The target is an acylphosphatase from Chalcidoidea.

Target sequence: MASDDPLAHEPLVSVEFEVYGKVQGCSFTKYVRELCQRLGIVGWVKNSKTGTIVGKMQGPQALIDQMAQWLSTVGSPESEIHHCEFKDLCTVTKPGYKGFAVRF

Starting nanobody (VHH), numbered sequentially along the chain: QVQLQESGGGLVQAGGSLRLSCAASGRTFNITRQGWFRKAPGKEREFVAAITLRDGSTYYADSVKGRFAFSRDNAKNTVYLQMNSLKPEDTAVYYCVAKEVRYKSSSSLSIYIYWGQGTQVTVSS

All structures and binding effects described here are predicted by computation, and none has been measured.

## Mutant 1

The first change is Lys99 to Leu, in the binder's CDR3. The starting design has no reliable placement on the target, so the lysine has no defined contacts.

The complex with this mutant is predicted to be far tighter, and the mutant becomes the parent sequence. Leu99 rests against Thr73 in a target helix. A likely reason is that leucine can share a nonpolar surface with the threonine's methyl group, whereas burying a charged lysine there would be costly.

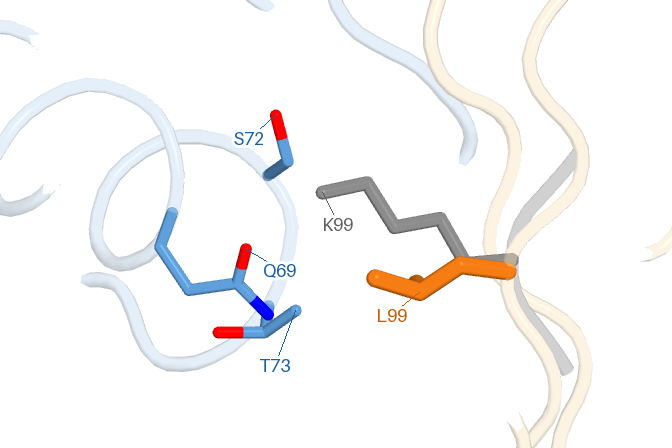
Binder Lys99 to Leu near target Gln69, Ser72 and Thr73, with the old side chain gray, the new one orange and target residues blue. These views use one predicted model apiece and draw its polar contacts as dashes; the text follows the consensus of the predictions, so the two can differ.

## Mutant 2

Two CDR3 changes come together, Ser108 to Thr and Leu109 to Tyr. Ser108 lies against the target's Lys87, while Leu109 touches target Phe86 and forms a backbone hydrogen bond with it.

The prediction classes this pair as affinity-enhancing, and both changes enter the parent sequence. The new residues keep the same contacts, although binder Ser110 loses a hydrogen bond to target Glu85. Threonine favors an extended backbone and tyrosine offers Phe86 an aromatic partner, so either could help.

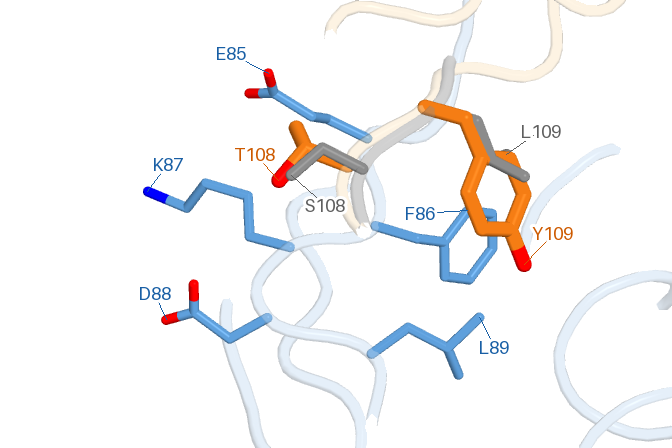
Binder Ser108 to Thr and Leu109 to Tyr beside target Glu85, Phe86 and Lys87.

## Mutant 3

The changes are Tyr112 to Arg and Ile113 to Asp, further along CDR3. Tyr112 covers the target's His82 and His83. Ile113 touches target Thr73 and pairs its backbone with His82.

With both applied, predicted binding is greatly reduced, and the parent sequence stays. Arg112 keeps only His83, and Asp113 merely grazes the target. New contacts from binder Tyr109 to target Leu89 and from binder Ser110 to target Glu85 do not compensate. Placing charges on this largely uncharged patch is probably unfavorable.

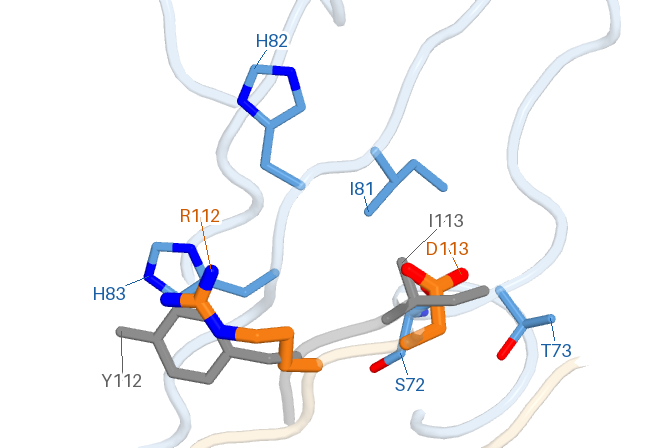
Binder Tyr112 to Arg and Ile113 to Asp near target Thr73, His82 and His83.

## Mutant 4

This mutant combines Ser110 to Ile, Ile111 to Asn and Ile113 to Asp. Binder Ser110 only skims the target strand from His83 to Glu85. Ile111 sits against target Ser72 and Phe86 and shares a backbone hydrogen bond with Cys84, while Ile113 meets Thr73 and His82.

If we introduce all three, the model shows far looser binding, so none is kept. The binder no longer settles in a dependable position. Making two contacting isoleucines polar plausibly removes the nonpolar surface that seats the loop.

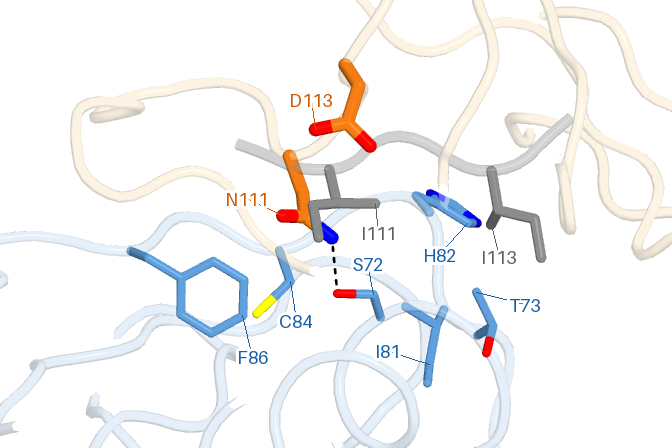
Binder Ile111 to Asn and Ile113 to Asp among target Ser72, Thr73, His82, Cys84 and Phe86.

## Mutant 5

Next come Ser107 to His and Tyr109 to Leu. Binder Ser107 nestles against the target's loop residues Asp88 and Leu89, hydrogen bonding to both through the backbone. Tyr109 lies on target Phe86.

This variant is predicted to bind less tightly than the parent sequence and is dropped. The backbone bonds survive and Leu109 still touches Phe86, but His107 loses the close fit against the loop. Histidine may be too bulky there, and giving up the aromatic ring at 109 may also cost something.

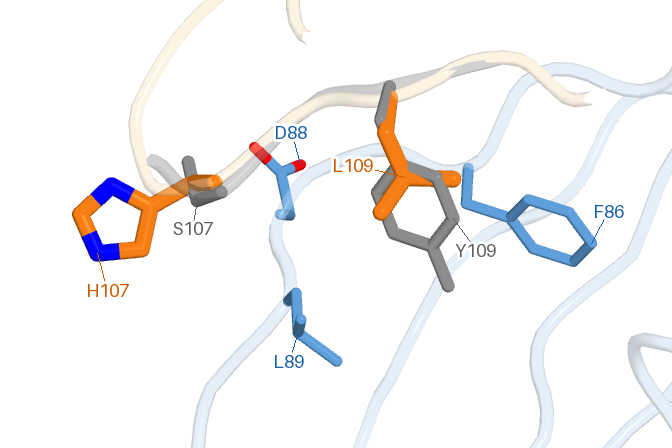
Binder Ser107 to His and Tyr109 to Leu beside target Phe86, Asp88 and Leu89.

## Mutant 6

The single change is Thr32 to Asn in CDR1, where the threonine has no lasting contact with the target.

Its computed classification is affinity-neutral, and the parent sequence stands. Asn32 also stays clear of the target, so one small polar residue apparently serves as well as the other.

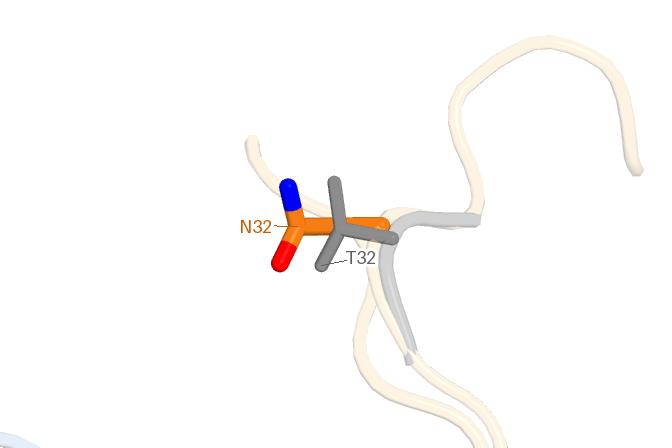
Binder Thr32 to Asn, with no target residue near enough to draw.

## Mutant 7

The changes are Phe29 to Ser in CDR1, plus Val101 to Ile and Ile113 to Pro in CDR3. Neither Phe29 nor Val101 steadily touches the target. Ile113 contacts target Thr73 and bonds to the backbone of His82.

With these applied, binding is expected to be enhanced, and all three join the parent sequence. Ser29 and Ile101 remain off the interface. Pro113 loses the backbone bond and only brushes the target, but the binder's framework Trp115 now rests on Thr73. Proline may stiffen the loop's end in a shape that favors this contact, although the other two changes could contribute indirectly.

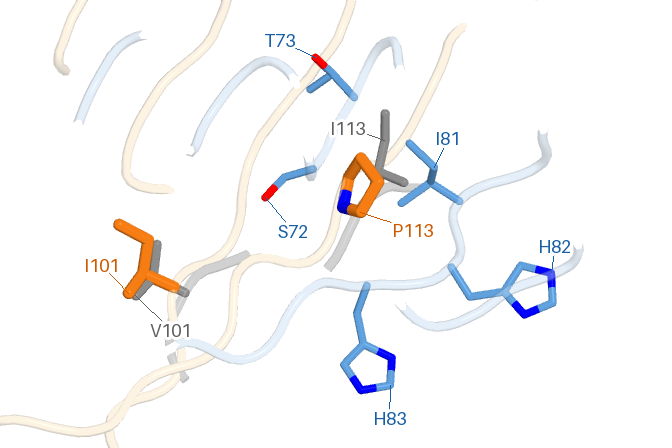
Binder Ile113 to Pro and Val101 to Ile, shown with target Ser72, Thr73, Ile81, His82 and His83.

## Mutant 8

Here Asn30 to Ser in CDR1 accompanies Ser107 to Thr. Asn30 has no regular target partner, and Ser107 holds the target's Asp88 and Leu89.

Introducing the pair gives steady binding in the model, and neither is adopted. Ser30 stays away from the target, while Thr107 reproduces serine's backbone bonds and close fit. There seems to be room for an extra methyl group.

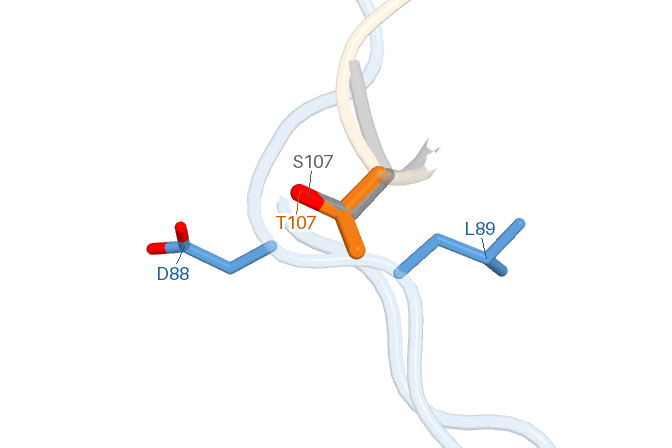
Binder Ser107 to Thr beside target Asp88 and Leu89.

## Mutant 9

This mutant has Arg33 to Gln in CDR1 and Tyr109 to Lys. Arg33 leans on the target's helical Gln69 and hydrogen bonds to it, and Tyr109 covers target Phe86.

The modelled complex is less tight, so the parent sequence is retained. Gln33 and Lys109 keep their hydrogen bonds but lose their packing. Binder Ser107 also loses its packing against target Leu89, while binder Thr108 gains contact with target Glu85. A flexible, charged lysine is probably a poor substitute for a ring beside Phe86, though its effect is not isolated.

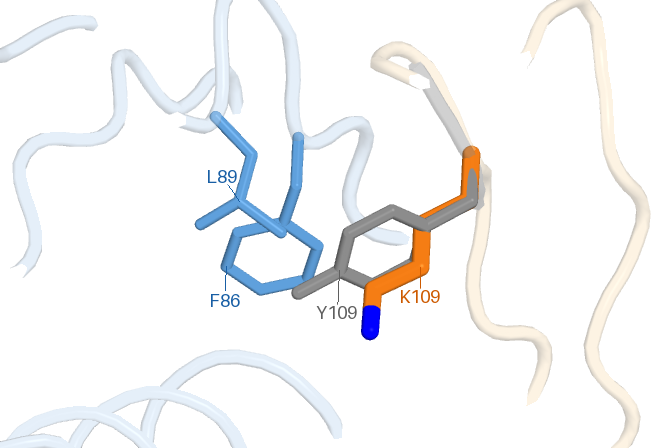
Binder Tyr109 to Lys near target Phe86 and Leu89.

## Mutant 10

The CDR3 changes are Ser107 to His, Ile111 to Leu and Pro113 to Gln. Ser107 grips the target's Asp88 and Leu89, Ile111 meets its Ser72, Cys84 and Phe86, and Pro113 sits lightly near Thr73 and His82.

The prediction classes this set as strongly affinity-reducing, and it is discarded. No trustworthy binding arrangement emerges, so contacts cannot identify the cause. Leucine is as nonpolar as isoleucine but branches differently, and the other two changes could each disturb the loop's fit.

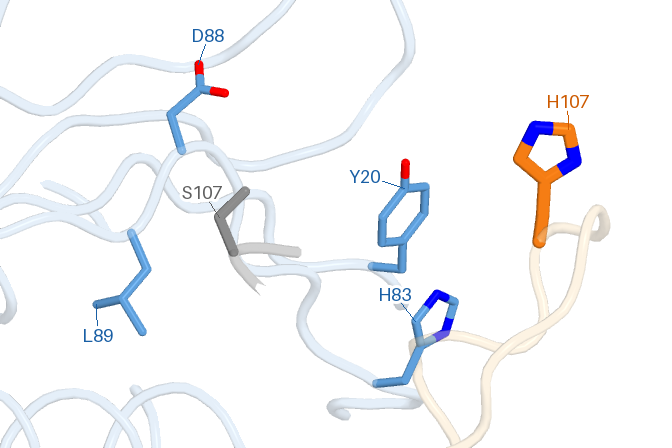
Binder Ser107 to His, laid onto the parent sequence's pose, with target Tyr20, His83, Asp88 and Leu89.

## Mutant 11

Leu53 to Ser in CDR2 is paired with Ser107 to Thr. Leu53 makes no persistent target contact, while Ser107 adjoins target Asp88 and Leu89.

With both applied, predicted binding is maintained, and the parent sequence is unchanged. Thr107 preserves the loop contacts. Ser53 is also off the interface, which likely explains why losing a nonpolar side chain matters little.

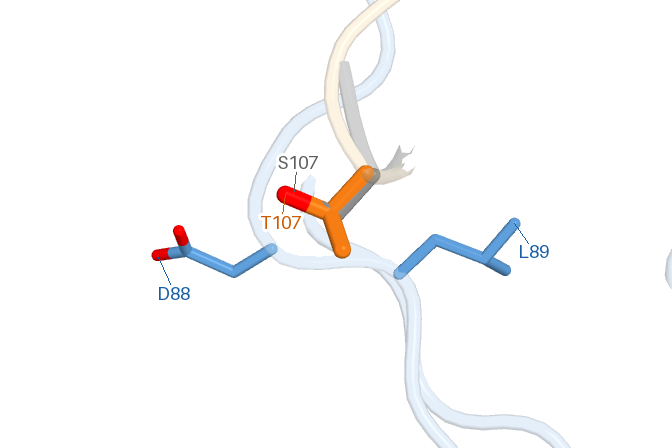
Binder Ser107 to Thr next to the target loop at Asp88 and Leu89.

## Mutant 12

The change is Glu100 to Ile, at a CDR3 position without steady target contact.

If we introduce it, the model shows about the same binding, and it is not carried forward. Ile100 finds no target partner either. Added nonpolar surface presumably helps only where the target offers something to cover.

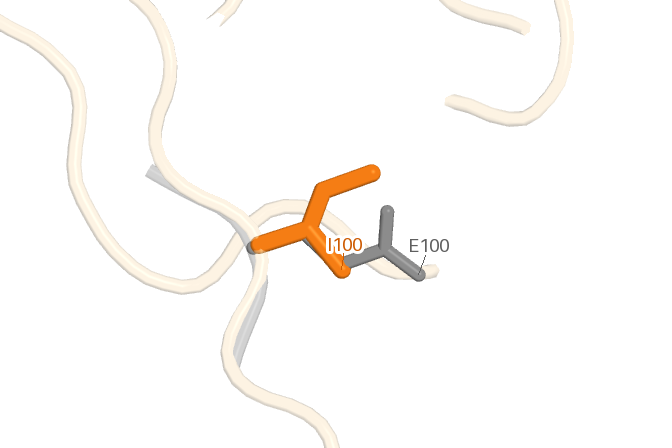
Binder Glu100 to Ile, with no target residue within drawing range.

## Mutant 13

This mutant combines Arg33 to Tyr and Pro113 to Gln. Arg33 touches and hydrogen bonds to target Gln69, while Pro113 lies loosely between the target's helix and strand.

The complex is predicted to be far less tight, and the parent sequence stays. Tyr33 touches Gln69 without the hydrogen bond. Gln113 bonds to the backbone of target Ser72 and Ile81, binder Arg54 forms a salt bridge with target Asp65, and binder Leu99 gains target Gln69 and Ser72. However, binder Trp115 leaves target Thr73. The new contacts may reflect a shifted, poorer fit.

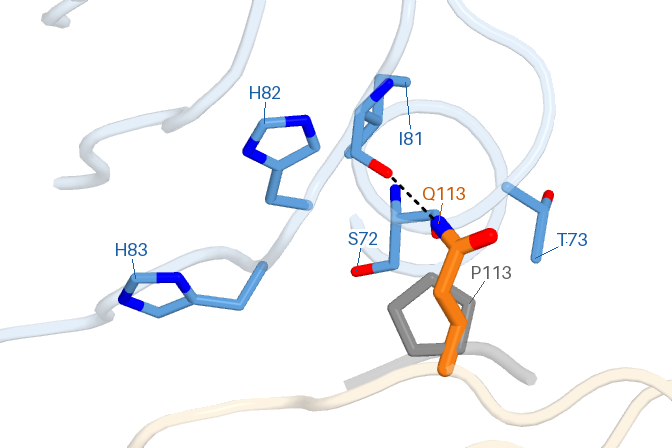
Binder Pro113 to Gln among target Ser72, Thr73, Ile81, His82 and His83.

## Mutant 14

The changes are Arg33 to Ile and Ser107 to Thr. The old binder residues engage the target's Gln69 and its Asp88–Leu89 loop, respectively.

The computed classification is affinity-neutral, and neither is kept. Thr107 retains its contacts, but Ile33 hardly reaches Gln69 and makes no hydrogen bond. That bond therefore appears dispensable, which shifts suspicion toward the partner changes in the earlier mutants at position 33.

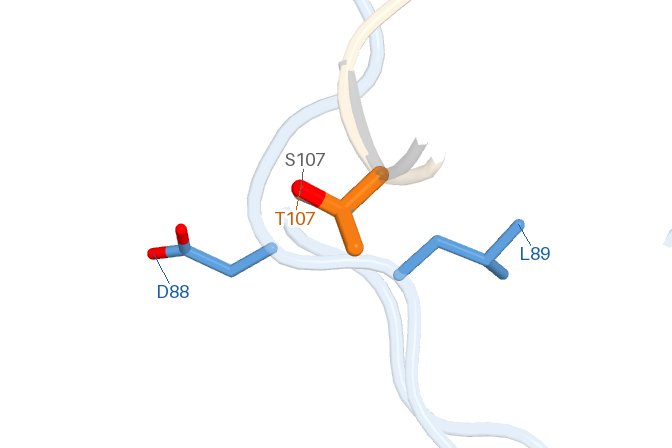
Binder Ser107 to Thr against target Asp88 and Leu89.

## Mutant 15

This set comprises Arg33 to Ser, Tyr112 to Asp and Pro113 to Arg. Arg33 contacts target Gln69, Tyr112 lies over target His83, and Pro113 makes only glancing contacts nearby.

With these applied, expected binding is sharply reduced, and the set is dropped. Ser33 hydrogen bonds to Gln69 and Asp112 to His83. Arg113 presses against target Thr73 and Ile81, bonding to the latter's backbone, and binder Arg54 reaches target Gln61 and Asp65. Yet binder Trp115 again loses Thr73, and binder Glu44 approaches the like-charged target Glu78. The added polar bonds seem not to repay the lost aromatic contacts and possible repulsion.

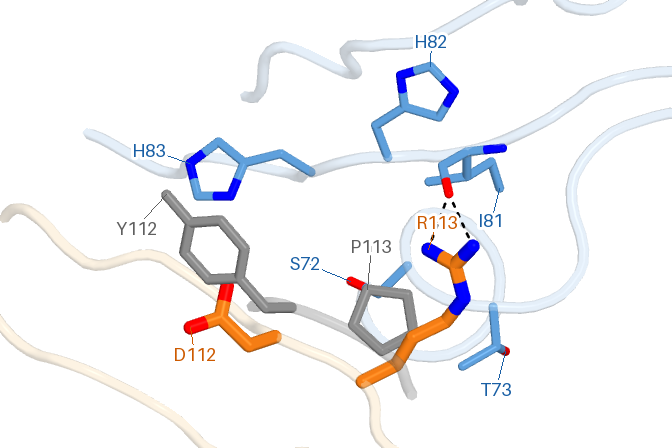
Binder Tyr112 to Asp and Pro113 to Arg near target Thr73, Ile81 and His83.

## Mutant 16

Ser107 to Thr now appears alone, at the binder position that meets target Asp88 and Leu89.

Introducing it yields steady predicted binding, and the parent sequence keeps serine. The backbone bonds and packing persist, supporting the inference that either small hydroxyl side chain suits this site.

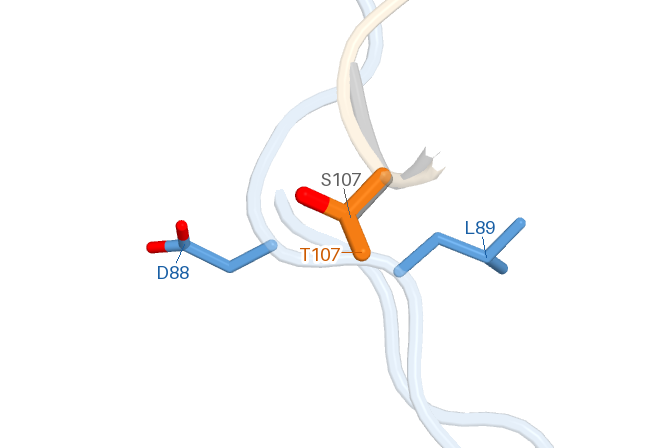
The single binder change Ser107 to Thr, with target Asp88 and Leu89.

## Mutant 17

The changes are Arg33 to Ser, Tyr109 to Ile and Tyr112 to Gly. The old residues rest on the target's Gln69, Phe86 and His83, respectively.

The modelled complex is less tight than that of the parent sequence, which is retained. Ile109 keeps both kinds of contact with Phe86, but Ser33 and Gly112 scarcely meet the target. Binder Ser107 loses its packing against the target loop and its backbone bond to Leu89. Removing both rings may loosen CDR3 along the strand.

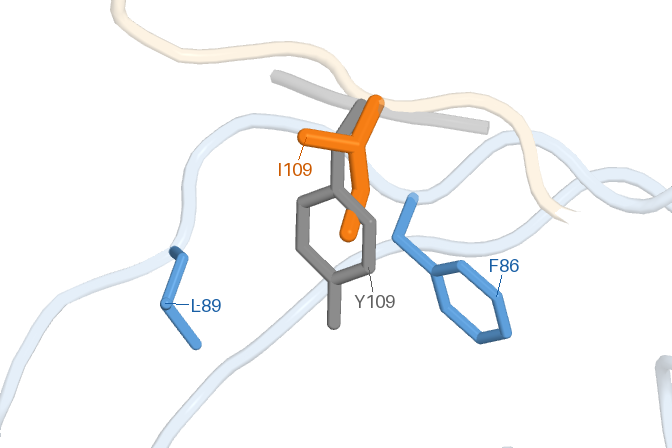
Binder Tyr109 to Ile near target Phe86 and Leu89.

## Mutant 18

This mutant carries Thr108 to Arg and Ile111 to Arg. Thr108 lies against target Lys87, and Ile111 touches target Ser72 and Phe86 while pairing with the backbone of Cys84.

The predicted classification is strongly affinity-reducing, and both are rejected. The binder has no credible placement. Arg108 would bring positive charge beside Lys87, and Arg111 would force a long, charged side chain into a site suited to isoleucine. Either could be responsible.

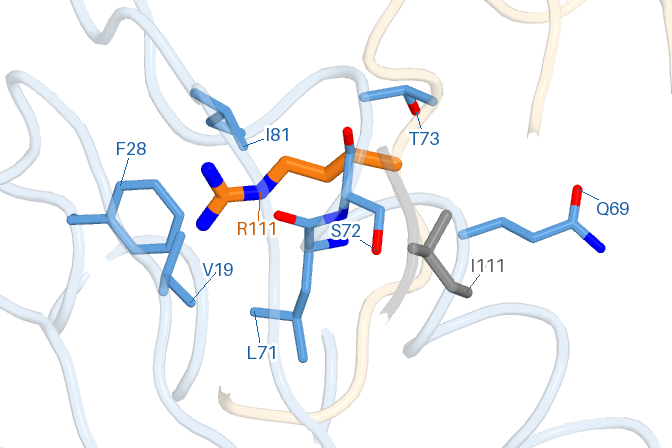
Binder Ile111 to Arg, laid onto the parent sequence's pose, with target Val19, Phe28, Leu71, Ser72 and Ile81.

## What the predictions favor

The best design is mutant 7, which has a confidently modelled interface and is predicted to bind far better than the start. It carries Phe29 to Ser, Lys99 to Leu, Val101 to Ile, Ser108 to Thr, Leu109 to Tyr and Ile113 to Pro.

Final sequence: QVQLQESGGGLVQAGGSLRLSCAASGRTSNITRQGWFRKAPGKEREFVAAITLRDGSTYYADSVKGRFAFSRDNAKNTVYLQMNSLKPEDTAVYYCVALEIRYKSSSTYSIYPYWGQGTQVTVSS

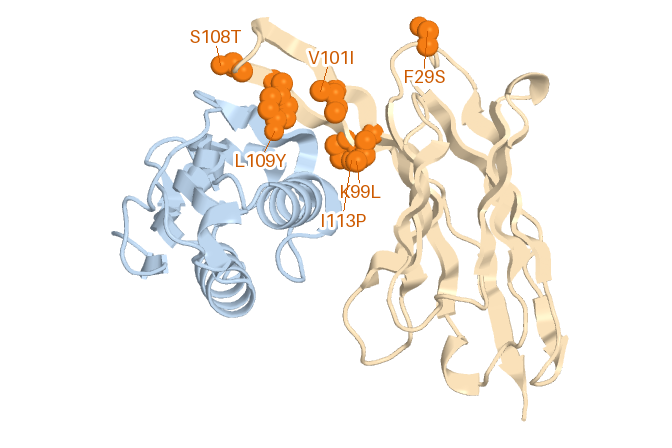
The final complex, with the target pale blue, the binder pale orange and side chains that differ from the start as orange spheres.

The predictions favor a CDR3 running along the target's strand and adjoining loop, with backbone hydrogen bonds to Cys84, Phe86, Asp88 and Leu89. On the binder, they favor Ser or Thr at 107, Thr at 108, Tyr at 109 and 112, Ile at 111 and Pro at 113, although most of these preferences come from combined changes. Binder Lys104 adds a salt bridge to target Glu85.

Against the target helix, the models favor nonpolar or aromatic side chains. Leucine at binder position 99 gives the only gain traced to a single change. Framework Phe37 and Trp115 cover target Thr73, whose backbone accepts a hydrogen bond from binder Arg45. Binder position 33 tolerates Ile, and the substitutions tried at 30, 32, 53 and 100 matter little.

The predictions argue against histidine at binder position 107, new charges at 108, 109 or 111 to 113, replacing Ile111, and long polar side chains at 113, whose extra hydrogen bonds come with the loss of Trp115's contact with the target helix.